Antibody substitutions against a SnoaL-like protein

The target is a SnoaL-like domain-containing protein from Actinomycetes: MAKYDISALHPVFVRQMDALAALDIEAVMKNYTEDAVLVRFEGASVGIEAVRETFTGYLTLKPTLVELQEYIETDDTIFYRAIMNLNGAPEHAFGTLVVRDGRIWRQTAGFGS

The starting antibody Fv, with heavy and light chains each numbered sequentially, is: VH: EVQLVQSGAEVKKPGASVKVSCKASGYSSSSFATHWVRQAPGQGLEWIGYIFPFFGMKTYARKFQGRVTMTADTSTSTVYMELSSLRSEDTAVYYCARADKKVGDAFAYWGQGTLVTVSS VL: DVQVTQSPSSLSASVGDRVTITCRSSQSVNPNYPFNELSWYLHKPGKAPQLLIYEASNRASGVPDRFSGSGSGTDFTLTISSLQPEDFATYYCQQEGPRTYTFGQGTKVEIK

Modelled complex:
């Protein structure tokens, strides 16, 4: 049984999952502010053009949400753990989204087993 | 504008290792998967694996598990493929290639190839 | 792992001939993805492989319209409608995912 009704979650999270599943780079980028920053242990994407380049590459992995394992939100902050399918294999992902004006302003993400 | 430039030819003895580099220009190697493919003399193309540095992801073909290691130096936009315990059958031209969503995850960009010769 | 088999392994043909090469995958190219994830490459000795067809049927930029691809599921075809002198090469199909990127064993197209 699914632990969460995805459609009832924070609108930014839902739009982002839908955009990723559609492999639609323009829809993905509409969810980010011009000064967005994405940080991972491996490095950072600073500003909208760097974030665009990162997601352009990410979409070649055909990301889809398999299972949302943990989820908590406030008005402007989302913290989650999920299983993503990336290039046909499950990855245990986690991250934080900080939202401003309905768009992702700051994001952390990583993989963990 | 997108270019992949590989290191020069190598001659190795059986049992040694080889490390081939692939330097990206026109984009950040961190933001895309870089694939490695080889062709031995008289043989077909053989996919070895890929590395996607920004996401810390690597995948190796089963045949090469345990013998191949892929790494990246994001400061120089360079990816490396190291193959250990070399045998004469590993004599091949080794290519790096970039996957691109714009052509359905196909390899639109290729390096020039690096000949690795393993001889006893 | 996915197995990808091309047929024939080689063929002899003359300039102007119609050539058909087939590619069969041991697993269906996933029909639930929005794309048929099979591509075709041309390879000549001493040169890097060149992408011809992506997503089963789309020509890459700069590829002449005599090259066409078709198929879905497990069975795919590359057709060259009228061979030109520059088309004598080895052709490879590749299944792109899931997880791995498997090439067919190749089809060498030789001058008769």
């Amino acid at each position: 049984m699914a632990k969460y009704d995805i459609s009832a979650l924070h609108p930014v999270f839902v739009r982002q999952m839908d955009a990723l599943a559609a492999l639609d780079i323009e829809a993905v980028m509409k969810n980010y502010t011009e000064d967005a920053v994405l940080v991972r242990f491996e490095g950072a994407s600073v500003g909208i053009e760097a974030v665009r380049e990162t997601f352009t590459g990410y979409l070649t992995l055909k990301p889809t949400l398999v299972e949302l394992q943990e989820y908590i939100e406030t008005d402007d902050t989302i913290f989650y753990r999920a299983i993503m399918n990336l290039n046909g294999a499950p990855e245990h992902a986690f991250g934080t989204l900080v939202v401003r004006d309905g768009r992702i302003w700051r994001q952390t993400a990583g993989f963990g087993s | 504008e997108v270019q992949l430039v590989q290191s020069g030819a190598e001659v190795k003895k059986p049992g040694a290792s080889v490390k081939v580099s692939c330097k990206a220009s026109g984009y950040s190697s961190s933001s895309f998967a870089t694939h490695w493919v080889r062709q031995a003399p008289g043989q077909g193309l053989e996919w070895i694996g890929y590395i996607f540095p920004f996401f810390g992801m690597k995948t190796y073909a089963r045949k090469f598990q345990g013998r191949v290691t892929m790494t990246a130096d994001t400061s120089t936009s360079t990816v490396y493929m190291e193959l250990s315990s070399l045998r004469s059958e590993d004599t091949a031209v080794y290519y790096c290639a970039r996957a691109d969503k714009k052509v359905g995850d196909a390899f639109a960009y290729w390096g020039q190839g690096t000949l690795v010769t393993v001889s006893s | 792992d996915v197995q990808v088999t091309q047929s024939p392994s080689s063929l002899s043909a003359s300039v102007g001939d119609r050539v058909t090469i087939t590619c069969r995958s041991s697993q269906s190219v996933n029909p639930n993805y929005p794309f048929n994830e099979l591509s075709w490459y041309l390879h000549k000795p001493g040169k890097a492989p060149q992408l011809l067809i992506y997503e089963a049927s789309n020509r890459a930029s700069g590829v002449p319209d005599r090259f066409s691809g078709s198929g879905s599921g497990t069975d795919f075809t590359l057709t060259i409608s009228s061979l030109q002198p520059e088309d004598f090469a080895t052709y490879y199909c590749q299944q792109e995912g899931p997880r791995t990127y498997t090439f067919g064993q190749g089809t060498k197209v030789e001058i008769k």

All structures and binding outcomes here are computed predictions, not measurements.

True or false: heavy S31->L with heavy P53->E would favor binding over the starting design, the first parent? False; predicted binding is weaker. In CDR-H1, leucine rests against target E53 as serine does, while heavy position 53 in CDR-H2 only grazes target E42 either way. Heavy F55 gains contact with target G57 and L61, but heavy F32 loses target E53, T56 and G57, which may be the greater cost. The parent stays.

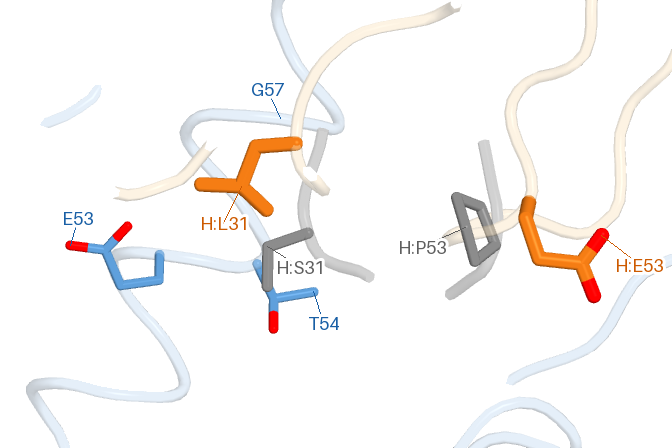
Heavy S31->L and P53->E near target E53, T54 and G57, with old side chains gray, new ones orange and target residues blue. The close-ups each come from a single predicted structure, whose polar contacts are dashed; the discussion ignores those that don't recur across predictions.

Do heavy Y27->R and heavy G56->Y make a better or a worse binder? A far worse one, by prediction. In the parent, these CDR-H1 and CDR-H2 residues merely brush target E53 and E42, respectively. The variant cannot be placed reliably, so contacts offer no explanation, though replacing an aromatic residue and a flexible glycine could reshape the loops. Neither substitution is kept.

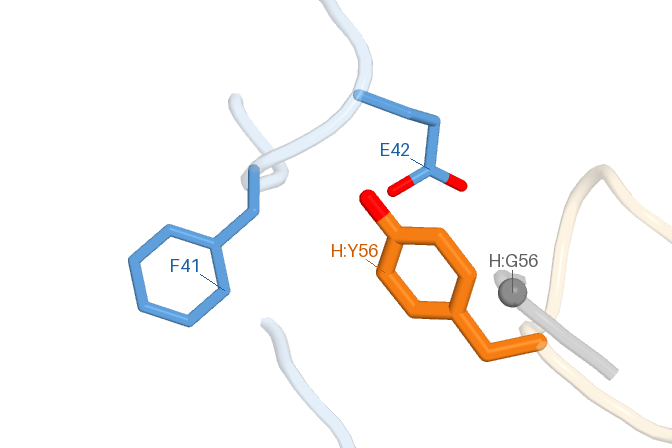
Heavy G56->Y beside target F41 and E42.

Would a variant with heavy F54->M and light E37->D bind more weakly than the parent, or more strongly? Much more weakly, the prediction says. The CDR-H2 phenylalanine lies against target L38, R40, G43, A44 and T54; methionine retains only the T54 packing and the backbone hydrogen bond to R40. Heavy F55 and M57 also lose packing. In CDR-L1, aspartate preserves the salt bridge to target K62, so the missing ring seems the likelier cause. Both are dropped.

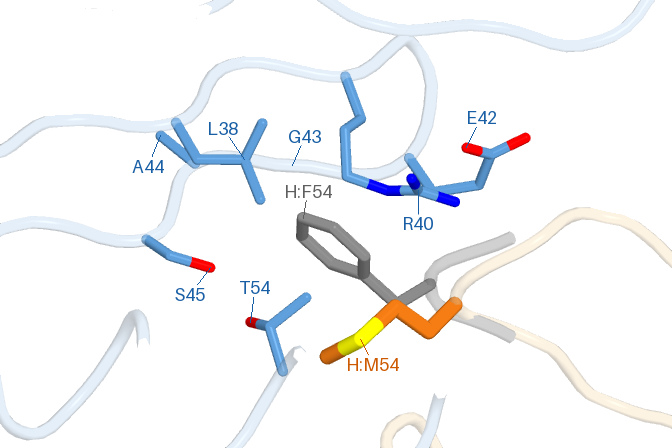
Heavy F54->M among target L38, R40, G43, A44 and T54.

True or false: heavy F54->M would favor binding when paired with heavy G56->E? False; predicted binding falls sharply, and the parent stands. No dependable pose emerges. This step removes the well-packed ring and puts an acid near target E42, where like charges could repel, but the two effects cannot be separated.

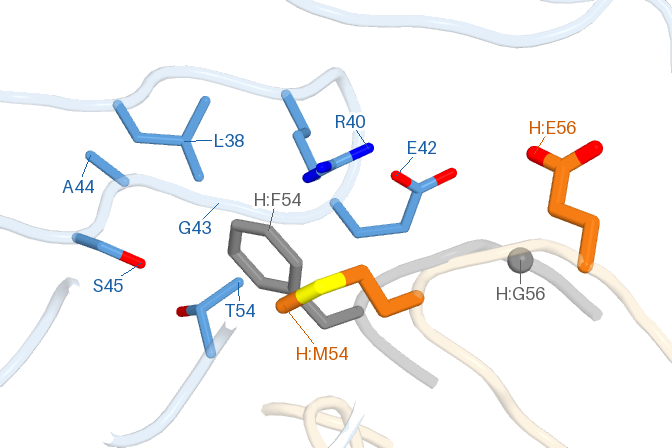
Heavy F54->M and G56->E with target L38, R40, E42 and T54.

Could you assess whether heavy S31->Q with light E37->D gives a better or a worse binder? A far worse one is predicted, and neither is retained. The parent's serine touches target E53, and its glutamate pairs with target K62; the variant's contacts are uncertain. Aspartate has a shorter reach, but it keeps that salt bridge in the earlier variant, so a broken bridge cannot be assumed.

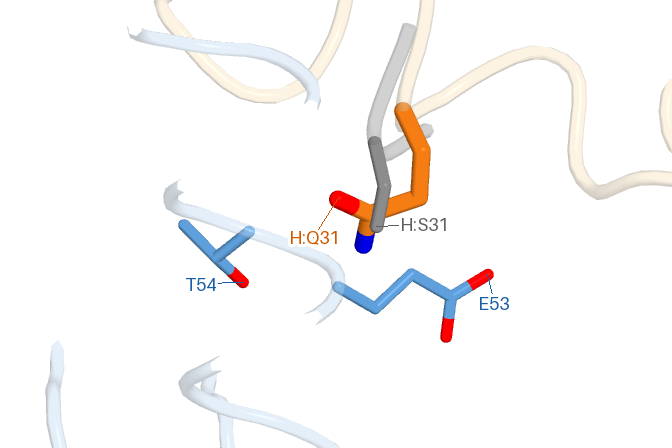
Heavy S31->Q next to target E53 and T54.

Would heavy S31->Y with heavy D105->N weaken or strengthen binding? The pair is expected to weaken it greatly, and is set aside. In the parent, heavy D105 of CDR-H3 meets target T60 and forms a salt bridge with target K62. Asparagine gives up that charge, while tyrosine might crowd the helix around target E53. Without a trustworthy pose, both ideas remain inferences.

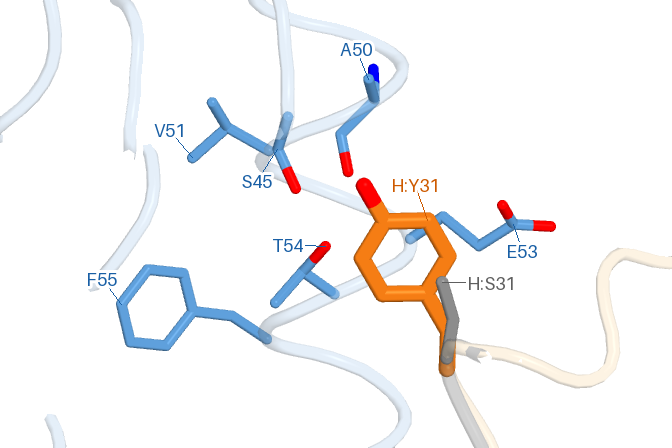
Heavy S31->Y, overlaid on the parent's pose, near target S45, A50, E53 and T54.

True or false: heavy Y50->V with light G97->Y would favor binding? False; modelled binding is much poorer, with no settled placement on the target. In the parent, heavy Y50 of CDR-H2 skims target N87, and light G97 of CDR-L3 has no lasting contact. Such sparse contacts do not explain the loss, although changes in bulk might disturb the loops. The parent is unchanged.

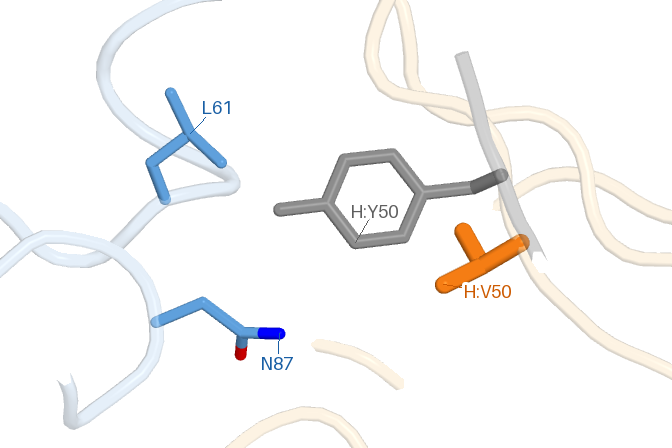
Heavy Y50->V near target L61 and N87.

Is the binder better or worse with heavy F54->L and heavy D100->S? Worse, as computed, so neither goes forward. Leucine keeps the backbone hydrogen bond and the packing at target R40 and T54, but misses target L38, G43 and A44. In CDR-H3, serine loses the aspartate's faint contact with target T60, and other contacts shift both ways. A smaller hydrophobic side chain apparently cannot cover the surface that the ring does.

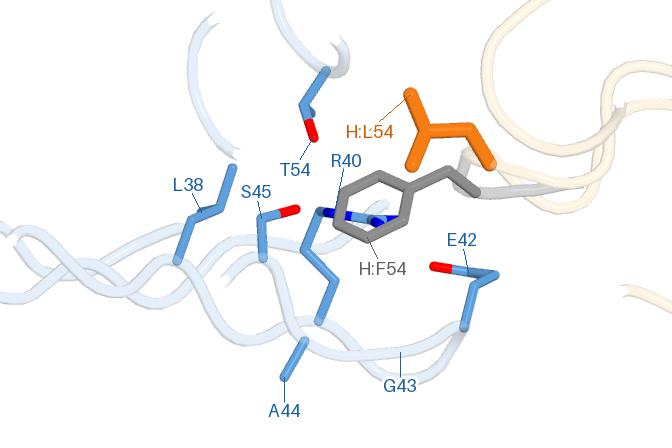
Heavy F54->L among target L38, R40, G43, A44 and T54.

Would a variant with heavy S31->H and heavy K101->I bind more weakly or more strongly? Much more strongly, by prediction, and it becomes the parent. Where serine simply touches target E53, histidine hydrogen-bonds to target S45, E53 and T54 and packs against the latter two. Its compact ring can both donate and accept hydrogen bonds, which plausibly suits this polar patch. In CDR-H3, isoleucine gives up lysine's packing and backbone-directed hydrogen bond at target L23, keeps target L59 and adds T60. Either substitution, or both, could supply the gain.

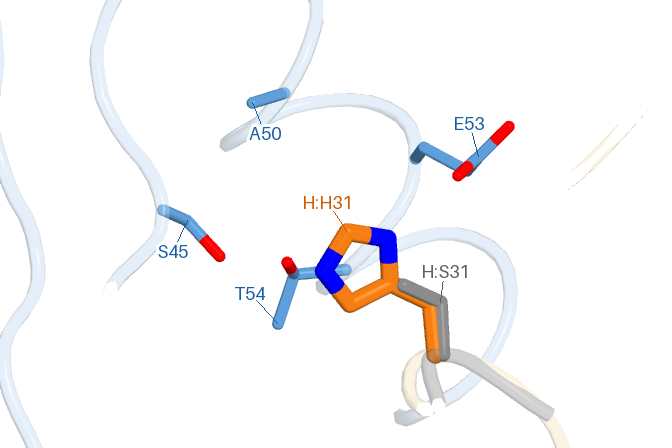
Heavy S31->H with target S45, A50, E53 and T54.

True or false: relative to this new parent, heavy F54->M with heavy M57->L would favor binding? False; a large loss is predicted, and both are discarded. Methionine at heavy 54 holds only target R40. Further along CDR-H2, leucine keeps target F111 but trades target L61 and L86 for the charged E91. Both changes appear to give up hydrophobic packing.

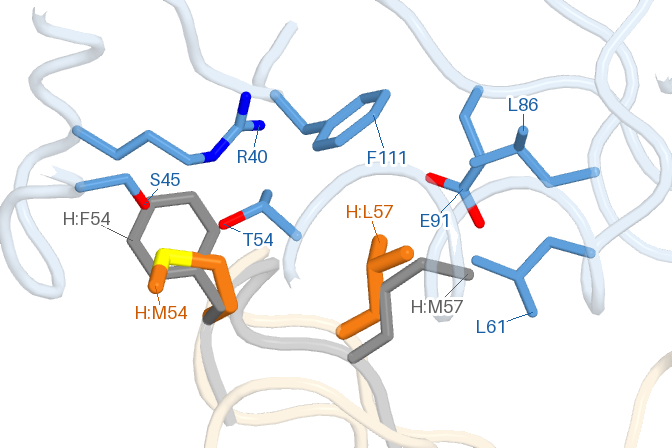
Heavy F54->M and M57->L with target R40, T54, L61, L86, E91 and F111.

Could you judge whether light N32->S with light P98->K makes a better or a worse binder? A better one, as modelled, and both are carried forward. In CDR-L1, serine just reaches target N85, whereas asparagine has no steady partner. In CDR-L3, lysine settles against target G88, which proline only brushes in the parent. Light Y33 gains packing on target K62 and G88 and a hydrogen bond to the target N87 backbone, although heavy M57 loses target L86. The benefit may therefore come indirectly, through a better-seated tyrosine.

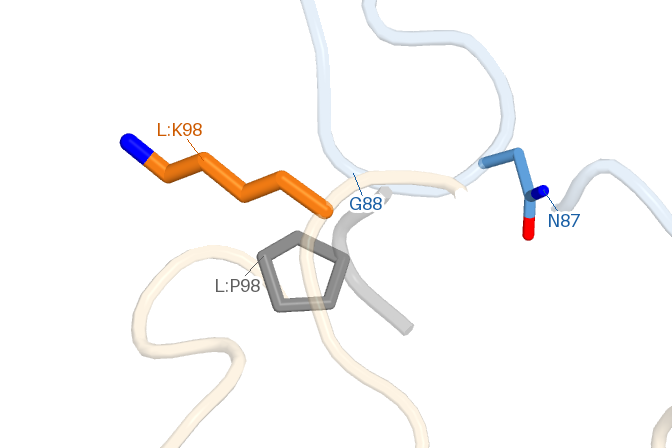
Light P98->K beside target N87 and G88, with the previous binder overlaid on the new pose.

Would heavy D105->W with light G97->H bind more weakly or more strongly than this parent? More weakly, the prediction says, so the parent holds. Tryptophan only skims target T60 and K62 and cannot make the aspartate's salt bridge. Histidine lacks even the glycine's slight contact with target N87. Despite gains elsewhere, heavy Y50 loses a hydrogen bond to target N87 and heavy I101 leaves target T60. The lost charge pair is a plausible contributor.

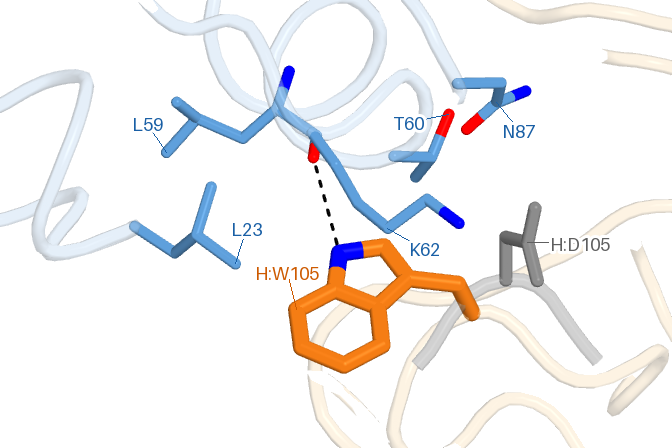
Heavy D105->W near target L59, T60 and K62.

True or false: heavy F32->N with light F35->E would favor binding? False; computed binding is far weaker, and neither is adopted. The CDR-H1 ring lies along target E53, T56 and G57, whereas asparagine scarcely reaches G57. The CDR-L1 ring covers target L23 and K62, whereas glutamate finds no stable contact, even with that lysine. Heavy H31 also loses its hydrogen bond to target E53. Both sites seem to suit broad rings, though their shares of the loss are unknown.

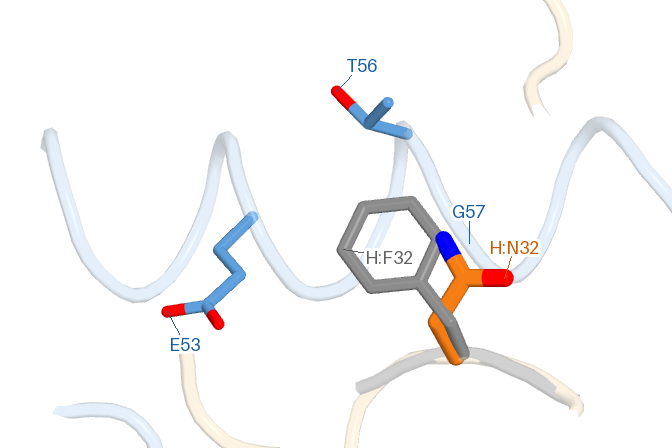
Heavy F32->N alongside target E53, T56 and G57.

Do heavy Y27->F and heavy F55->Y yield a better or a worse binder? A far worse one is predicted, and the parent remains. Heavy position 27 still only grazes target E53. In CDR-H2, tyrosine keeps target R40, Y58 and F111, but swaps packing on target T54 for a hydrogen bond to its backbone. Heavy H31 loses its own bond to that threonine, and light Y33 loses its packing on target K62 and its bond to target N87. The added hydroxyl may shift the fit, though the change at heavy 27 could also matter.

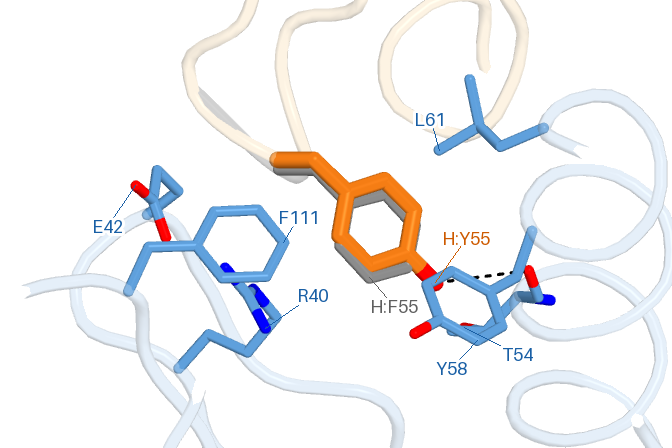
Heavy F55->Y among target R40, T54, Y58 and F111.

The best design, predicted to bind far better than the start, carries heavy S31->H, heavy K101->I, light N32->S and light P98->K: VH: EVQLVQSGAEVKKPGASVKVSCKASGYSSSHFATHWVRQAPGQGLEWIGYIFPFFGMKTYARKFQGRVTMTADTSTSTVYMELSSLRSEDTAVYYCARADIKVGDAFAYWGQGTLVTVSS VL: DVQVTQSPSSLSASVGDRVTITCRSSQSVNPSYPFNELSWYLHKPGKAPQLLIYEASNRASGVPDRFSGSGSGTDFTLTISSLQPEDFATYYCQQEGKRTYTFGQGTKVEIK

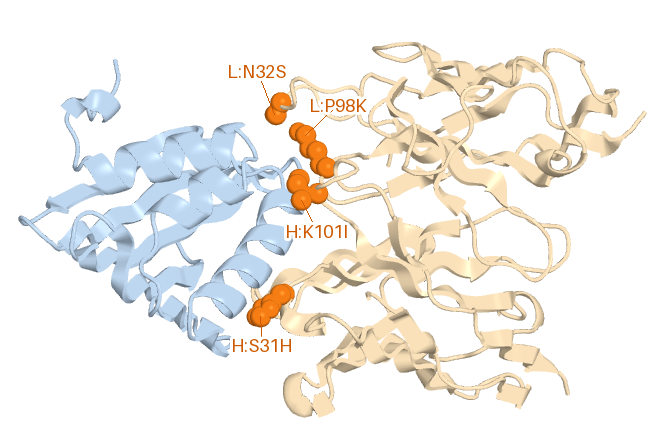
The final complex, with the target pale blue, the binder pale orange and side chains that differ from the start as orange spheres.

What does this target want from a binder? The predictions favor a hydrophobic, largely aromatic center: heavy F54 across target L38, R40, G43, A44 and T54, heavy F32, F52 and F55 along the helix spanning target E53 to L61, and heavy M57 against target L61 and F111. Beside it, they favor histidine at heavy 31, bonding to target S45, E53 and T54, together with isoleucine at heavy 101 on target L59 and T60.

The favored design also surrounds target K62 with the acids heavy D105, light E37 and light E96 and the rings of light Y33 and F35. Heavy Y50 and light Y33, R99 and Y101 hydrogen-bond to target N87, with light S32 and K98 favored as a pair nearby.

Since every step pairs two substitutions, individual blame stays tentative. Still, the predictions argue against replacing the contacting phenylalanines, even with similar residues, against removing the charge at heavy 105 or shortening light E37, and against putting larger residues in place of heavy G56 and light G97.